# Side-chain replacements in a minibinder against a DUF4348 protein

The target was a DUF4348 domain-containing protein from Pedobacter frigiditerrae.

Target sequence: MIKILYRFFFIVLLSTAISSCSENYEDIDPSSFNQKISLRYDVKTPEELLKSYYIDSNEVSLQITVSKKIIEKNNYQITLINERVDDDAVRKEKIMMFAKFDGTHWKVNEIRRNWKCEGGRGGSTEWGINECP

Starting binder sequence: GKILEEIIRESEEIMEELRKIYMGLLSKYRKSSDGRIRKALKRAMSKVAHIHSNVKELKDAAKEAL

In silico complex, binder last:
Amino acid sequence: MIKILYRFFFIVLLSTAISSCSENYEDIDPSSFNQKISLRYDVKTPEELLKSYYIDSNEVSLQITVSKKIIEKNNYQITLINERVDDDAVRKEKIMMFAKFDGTHWKVNEIRRNWKCEGGRGGSTEWGINECP
Amino acid sequence: GKILEEIIRESEEIMEELRKIYMGLLSKYRKSSDGRIRKALKRAMSKVAHIHSNVKELKDAAKEAL
């Protein structure tokens, strides 16, 4: 009986831990960016694609990291992290982009954004969408 | 018909001119260090991209009617 009970509690704990691991994101409508990127034949890589979205919008960042995950041929999940946002309240920002390349043009299907707050102000230091004080 | 084919051709020419204008604005944006000018150029680029998208919709509609 005791071994059955702790196995049940362990399964319940695993279930809740798995559920707690997902990050919250806000969705950004990709249509405006798709209009702009459709005019560009010079964007060759998924990293260049997300950089054109972020860097051209934010002027300068010296501390960005860009990575990609290949979902399938010509279908990418691209992640950009700004490690030091130039802001009093927001410490880091993350952009996630889901995009396909057809050999000539990019099509962005989804853009997601979240952030981490500065720790000394009572804001969340986890990735999320909570407003930063 | 002939009218629809002409609309398609004219739309393609307009779209290419809009692309050239966009790339020219982008080049100026990348060379500018003045924040007010950069903001104005980004606004203009967005408007050009929007117009290009509308002309493409016109072209696609003409193709569908053909």

All structures and changes in binding described here were predicted, not measured.

## Trial 1

Together, R19Q, K42M and A49L scored far below the parent, the best design so far. In the parent, Arg19 on helix 1 lay against the target's Leu39 and Tyr41. On helix 2, Lys42 hydrogen-bonded to the backbone of target Asp56, and Ala49 rested on target Gln35 and Lys36. The variant had no reliable pose. A shorter side chain, a lost hydrogen-bond donor and added bulk could each have contributed.

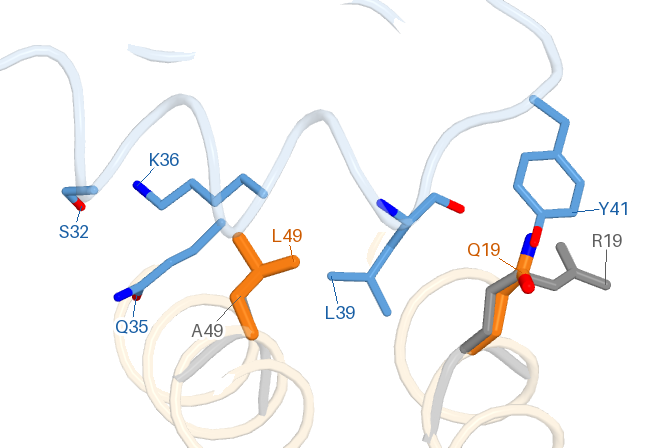
A49L and R19Q overlaid on the parent's pose near target Gln35, Lys36, Leu39 and Tyr41, with old side chains gray, new ones orange and target residues blue. Here and below, any dashes link polar atoms that lie close in one sampled model; the discussion ignores those that don't recur across predictions.

## Trial 2

L26A with S53T also scored far below the parent. Leu26 on helix 1 had packed against target Arg40, and Ser53 on helix 2 against target Gln35. Alanine offers less surface to arginine's aliphatic stem, and β-branched threonine is less suited to a helix, but the variant could not be placed confidently and the effects were not separated.

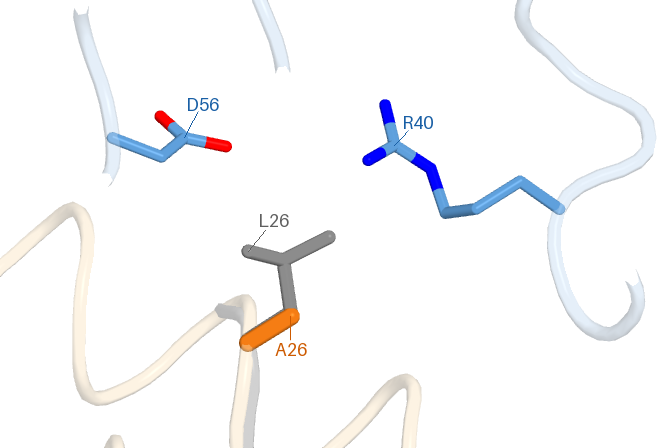
L26A overlaid on the parent's pose, with target Arg40 and Asp56.

## Trial 3

The helix 2 replacement H50L scored below the parent. His50 had only grazed target Gln35, and the variant's binding mode was uncertain. Leucine cannot hydrogen-bond to a glutamine amide, so a polar residue may fit better here.

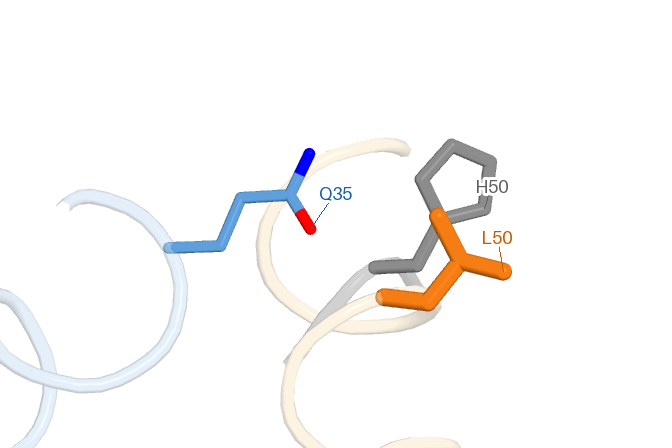
H50L beside target Gln35.

## Trial 4

With S53Y, the design scored far below the parent. A large aromatic ring replaced the small serine touching target Gln35, and no dependable pose emerged. The contacts did not reveal why this parent tolerated it poorly.

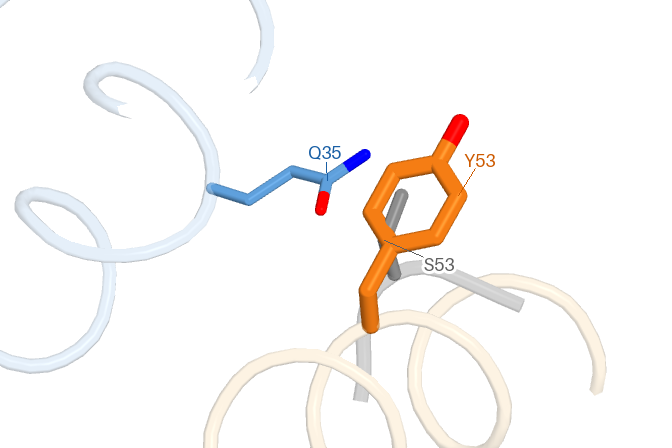
S53Y beside target Gln35.

## Trial 5

Y29N, on helix 1, scored far below the parent. Tyr29 had made only marginal contact with target Asp56, too little to explain the loss, and the variant's placement was unresolved. The smaller, polar asparagine may have supported the helix less well.

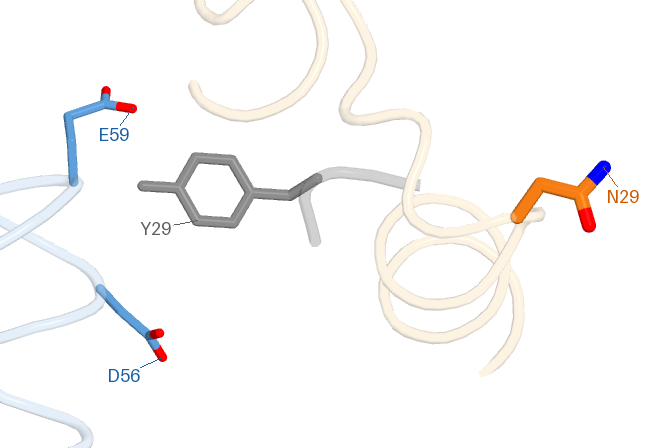
Y29N overlaid on the parent's pose, with target Asp56 and Glu59.

## Trial 6

The replacement R19K scored far below the parent and left no credible pose. Lysine kept the positive charge, so charge alone was apparently insufficient. Arginine's flat guanidinium group and longer reach may suit the surface of target Leu39 and Tyr41.

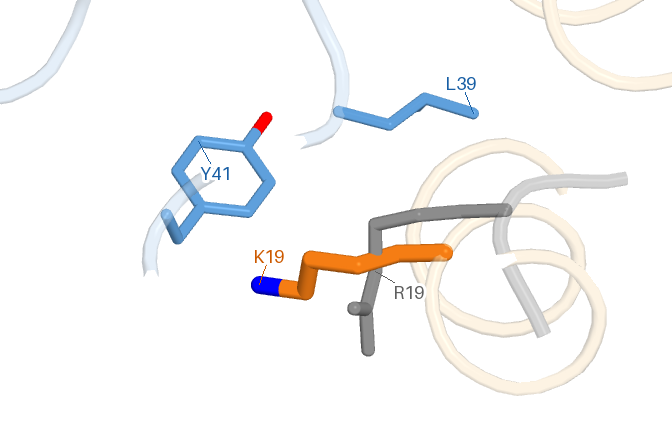
R19K beside target Leu39 and Tyr41.

## Trial 7

A49H scored far below the parent. The methyl group of Ala49 had fitted against Gln35 and Lys36 on the target's helix, whereas the histidine variant could not be positioned reliably. Limited room would explain this and would agree with trial 1, which included leucine here.

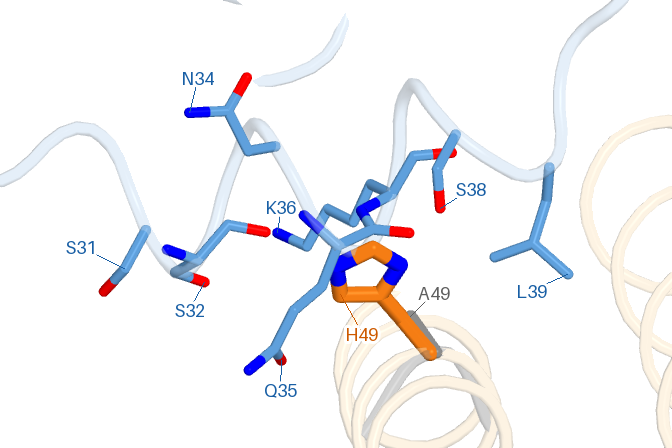
A49H overlaid on the parent's pose, with target residues including Gln35, Lys36 and Leu39.

## Trial 8

On helix 1, Y22F scored far below the parent. Tyr22 had lain across target Lys36, Leu39 and Arg40, and the variant gave no trustworthy pose. Only a hydroxyl was removed, and it had no identified hydrogen bond to the target, so the contacts left the loss unexplained.

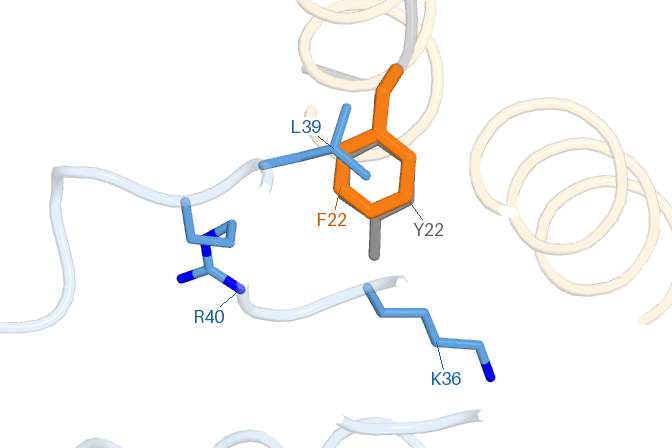
Y22F overlaid on the parent's pose, with target Lys36, Leu39 and Arg40.

## Trial 9

The Y29R variant scored below the parent. Arginine might in principle pair with target Asp56, which Tyr29 had brushed, but the modelled complex was too uncertain to show such a pair. A nearby opposite charge was not enough.

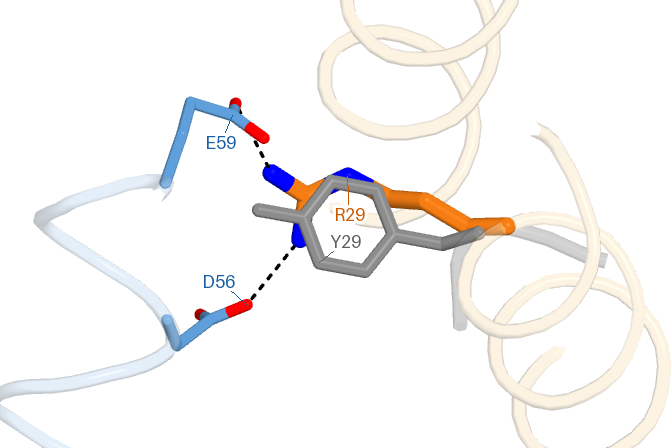
Y29R near target Asp56 and Glu59.

## Trial 10

Combining R38S and H50L gave a design that scored below the parent. On helix 2, Arg38 had lacked a consistent target contact and His50 had just reached target Gln35. The variant's pose was indeterminate. Because H50L alone had fared similarly, no separate effect could be assigned to R38S.

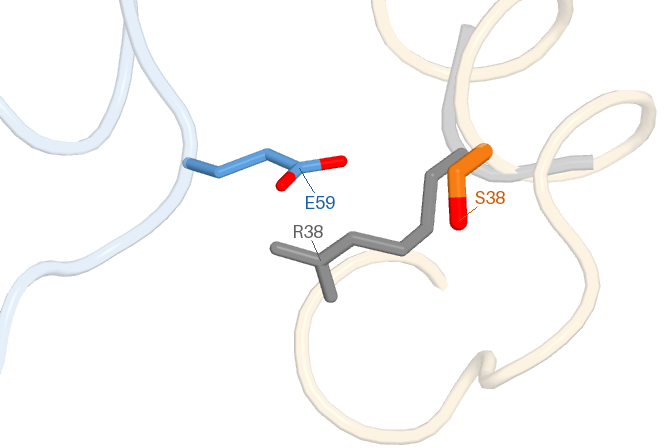
R38S near target Glu59.

## Trial 11

Y22M and A49T together scored far below the parent, with no convincing pose. Flexible methionine replaced the ring spanning target Lys36, Leu39 and Arg40, while threonine added a branch against target Gln35 and Lys36. Either could have disturbed packing, and every larger residue tried at binder position 49 had now accompanied a large loss.

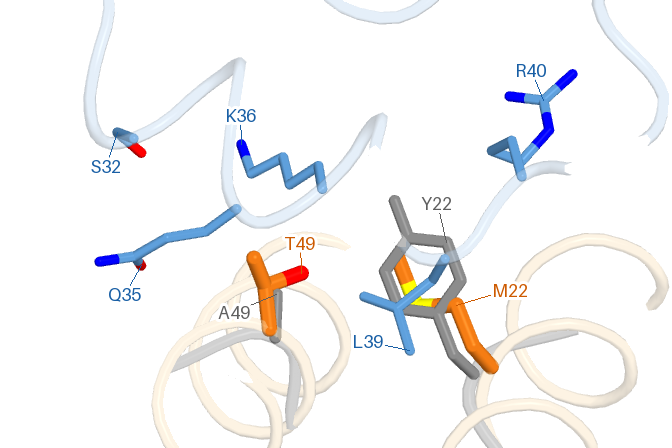
A49T and Y22M overlaid on the parent's pose, with target Gln35, Lys36, Leu39 and Arg40.

## Trial 12

S46D, on helix 2, scored above the parent. Ser46 had hydrogen-bonded to target Lys36, and Asp46 formed a salt bridge with the same residue. The predicted gain probably came from giving the lysine's positive charge a complementary carboxylate. This variant became the parent.

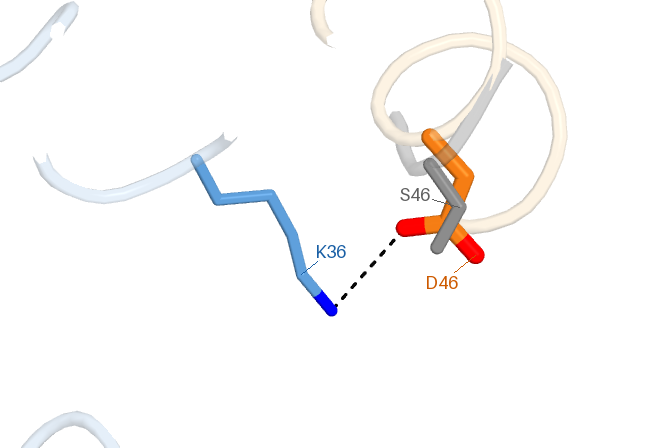
S46D beside target Lys36.

## Trial 13

Applied to the new parent, Y22F scored about level with it. Phe22 covered target Lys36, Leu39 and Arg40 as tyrosine had, although binder Met23 lost its contact with Arg40. The contrast with trial 8 suggested that the Asp46 salt bridge made the interface more tolerant and that the ring was sufficient here. The replacement was not kept.

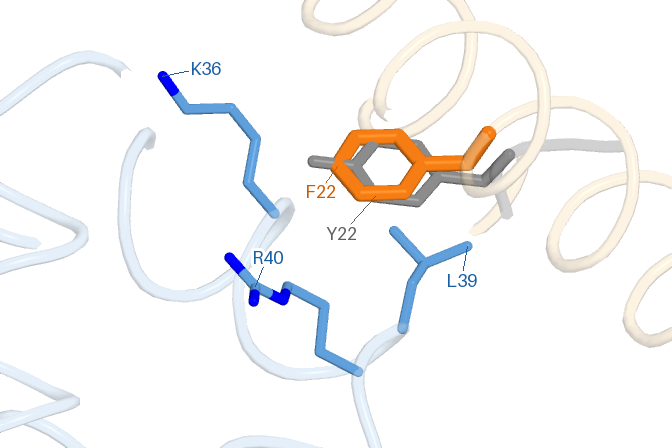
Y22F against target Lys36, Leu39 and Arg40.

## Trial 14

The pair Y29K and S32L scored far below the parent. In this parent, Tyr29 hydrogen-bonded to target Asp56, and the backbone of binder Ser32, in the loop between the helices, bonded to target Asn58. The variant had no well-defined pose. Leucine may have altered the loop, or lysine may have been unsuitable, as arginine had been.

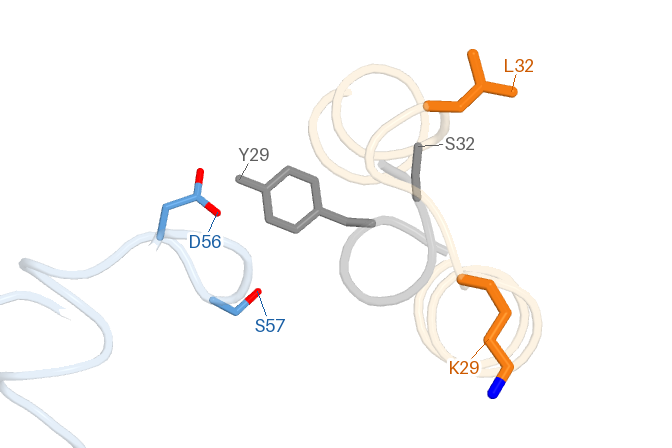
S32L and Y29K overlaid on the parent's pose, with target Asp56 and Ser57.

## Trial 15

Y29H with R30E, both on helix 1, scored below the parent. His29 did not keep tyrosine's hydrogen bond to target Asp56, and binder Ser32 lost its bond to target Asn58. Glu30 removed the like-charge proximity of Arg30 to target Arg40 but found no stable partner. Any relief of repulsion was apparently outweighed by the lost contacts.

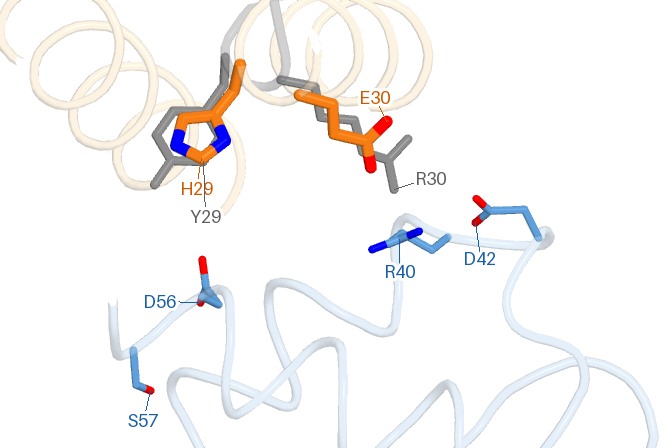
R30E and Y29H near target Arg40, Asp42, Asp56 and Ser57.

## Trial 16

The design carrying Y29L and S53Y scored above the parent. Leu29 gave up the hydrogen bond to target Asp56 and only skimmed target Asn58, so that bond was dispensable here. Tyr53 packed on target Gln35, as serine had. Leucine may have stabilized helix 1, and the ring may have covered the glutamine better, but neither could be credited alone. S53Y had fared poorly in trial 4, so its effect seemed to depend on the surrounding sequence. Both replacements were carried forward.

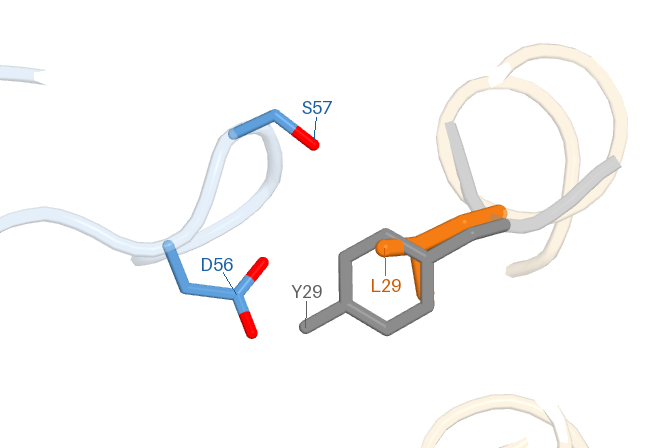
Y29L near target Asp56 and Ser57.

## Trial 17

Y22F, H50N and K56G jointly scored above the parent. Phe22 retained the packing on target Lys36, Leu39 and Arg40, while binder Met23 again lost touch with Arg40. Asn50 preserved the hydrogen bond that His50 made to target Gln35 in this parent. Binder position 56, on helix 2, had no persistent target contact as either lysine or glycine. These contacts did not explain the gain, and all three replacements passed into the next parent.

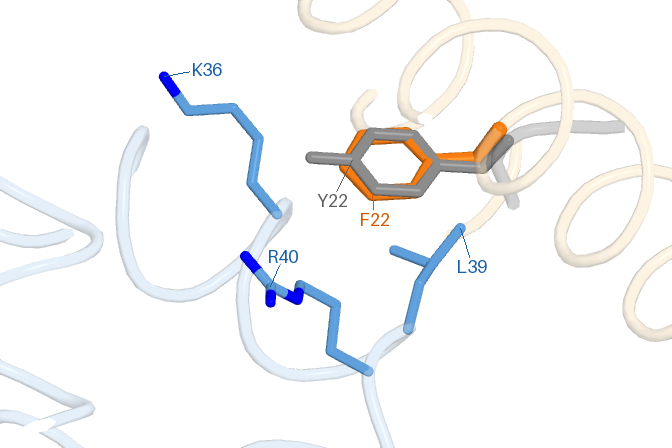
Y22F with target Lys36, Leu39 and Arg40.

## Trial 18

With R19K and Y53F, the design scored far below the parent. The binder adopted a different pose, in which Lys19 lost target Tyr41 and scarcely reached Leu39. Phe53 lay against target Phe33, Lys36 and Ile37 instead of Gln35. R19K had been damaging alone and was a plausible cause, although removing the Tyr53 hydroxyl may also have favored the more hydrophobic site.

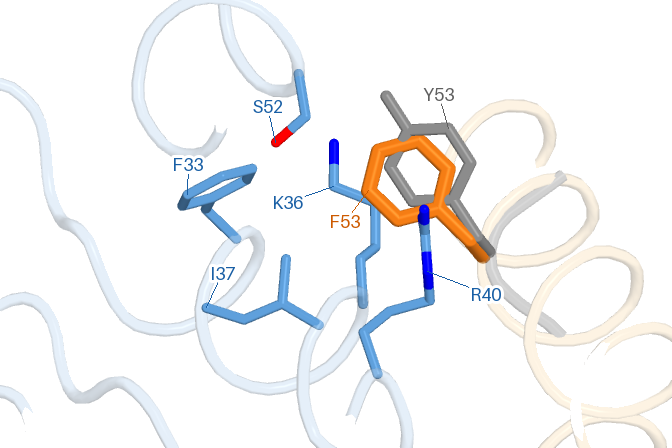
Y53F with the parent laid onto the new pose, near target Phe33, Lys36 and Ile37.

## Trial 19

F22M plus L26Y scored far below the parent and could not be placed with confidence. Both helix 1 residues had contacted target Arg40, and Phe22 had also covered Lys36 and Leu39. Losing the ring at one position or enlarging the other may have spoiled this fit. The parent was retained.

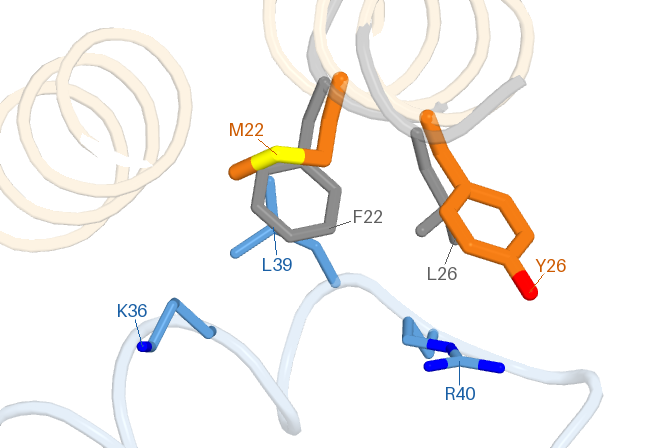
F22M and L26Y overlaid on the parent's pose, with target Lys36, Leu39 and Arg40.

## Final design and target preferences

The best design came from trial 17. It carried Y22F, Y29L, S46D, H50N, S53Y and K56G, scored far above the starting binder and had a confidently predicted interface.

Final binder sequence: GKILEEIIRESEEIMEELRKIFMGLLSKLRKSSDGRIRKALKRAMDKVANIHYNVGELKDAAKEAL

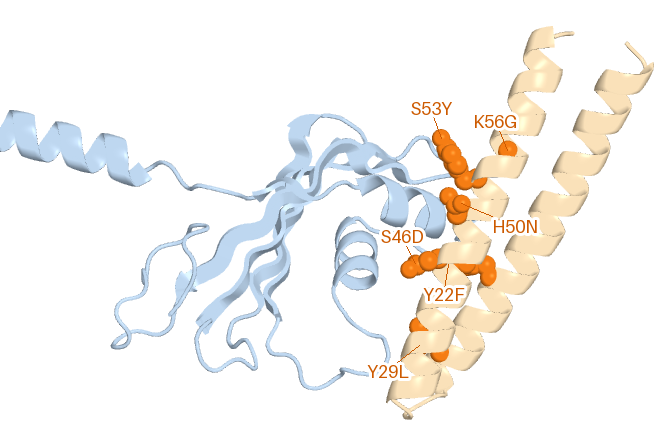
The final complex, with the target pale blue, the binder pale orange and side chains that differ from the start as orange spheres.

On binder helix 1, the predictions favored arginine at position 19 against target Leu39 and Tyr41, and an aromatic ring at 22 across target Lys36, Leu39 and Arg40. Leucine at 26 also packed on Arg40, though it was never changed alone.

On helix 2, they favored aspartate at 46 opposite target Lys36, the only gain traced to a single replacement. Around target Gln35, the preferred combination was a small alanine at 49, a hydrogen-bonding residue at 50 and tyrosine at 53, with binder His52 resting on target Leu39. Basic residues completed the modelled interface: binder Arg38 and Lys42 formed salt bridges with target Asp56, and binder Arg30 paired with target Asp42 despite lying near Arg40.

The predictions disfavored lysine at binder position 19, added bulk at 49, leucine at 50, and asparagine or arginine at 29. Methionine at 22 appeared only in combinations that fared poorly. Phenylalanine at 22 and tyrosine at 53 were both unfavorable in the starting binder and were accommodated only in designs that already had the salt bridge to target Lys36.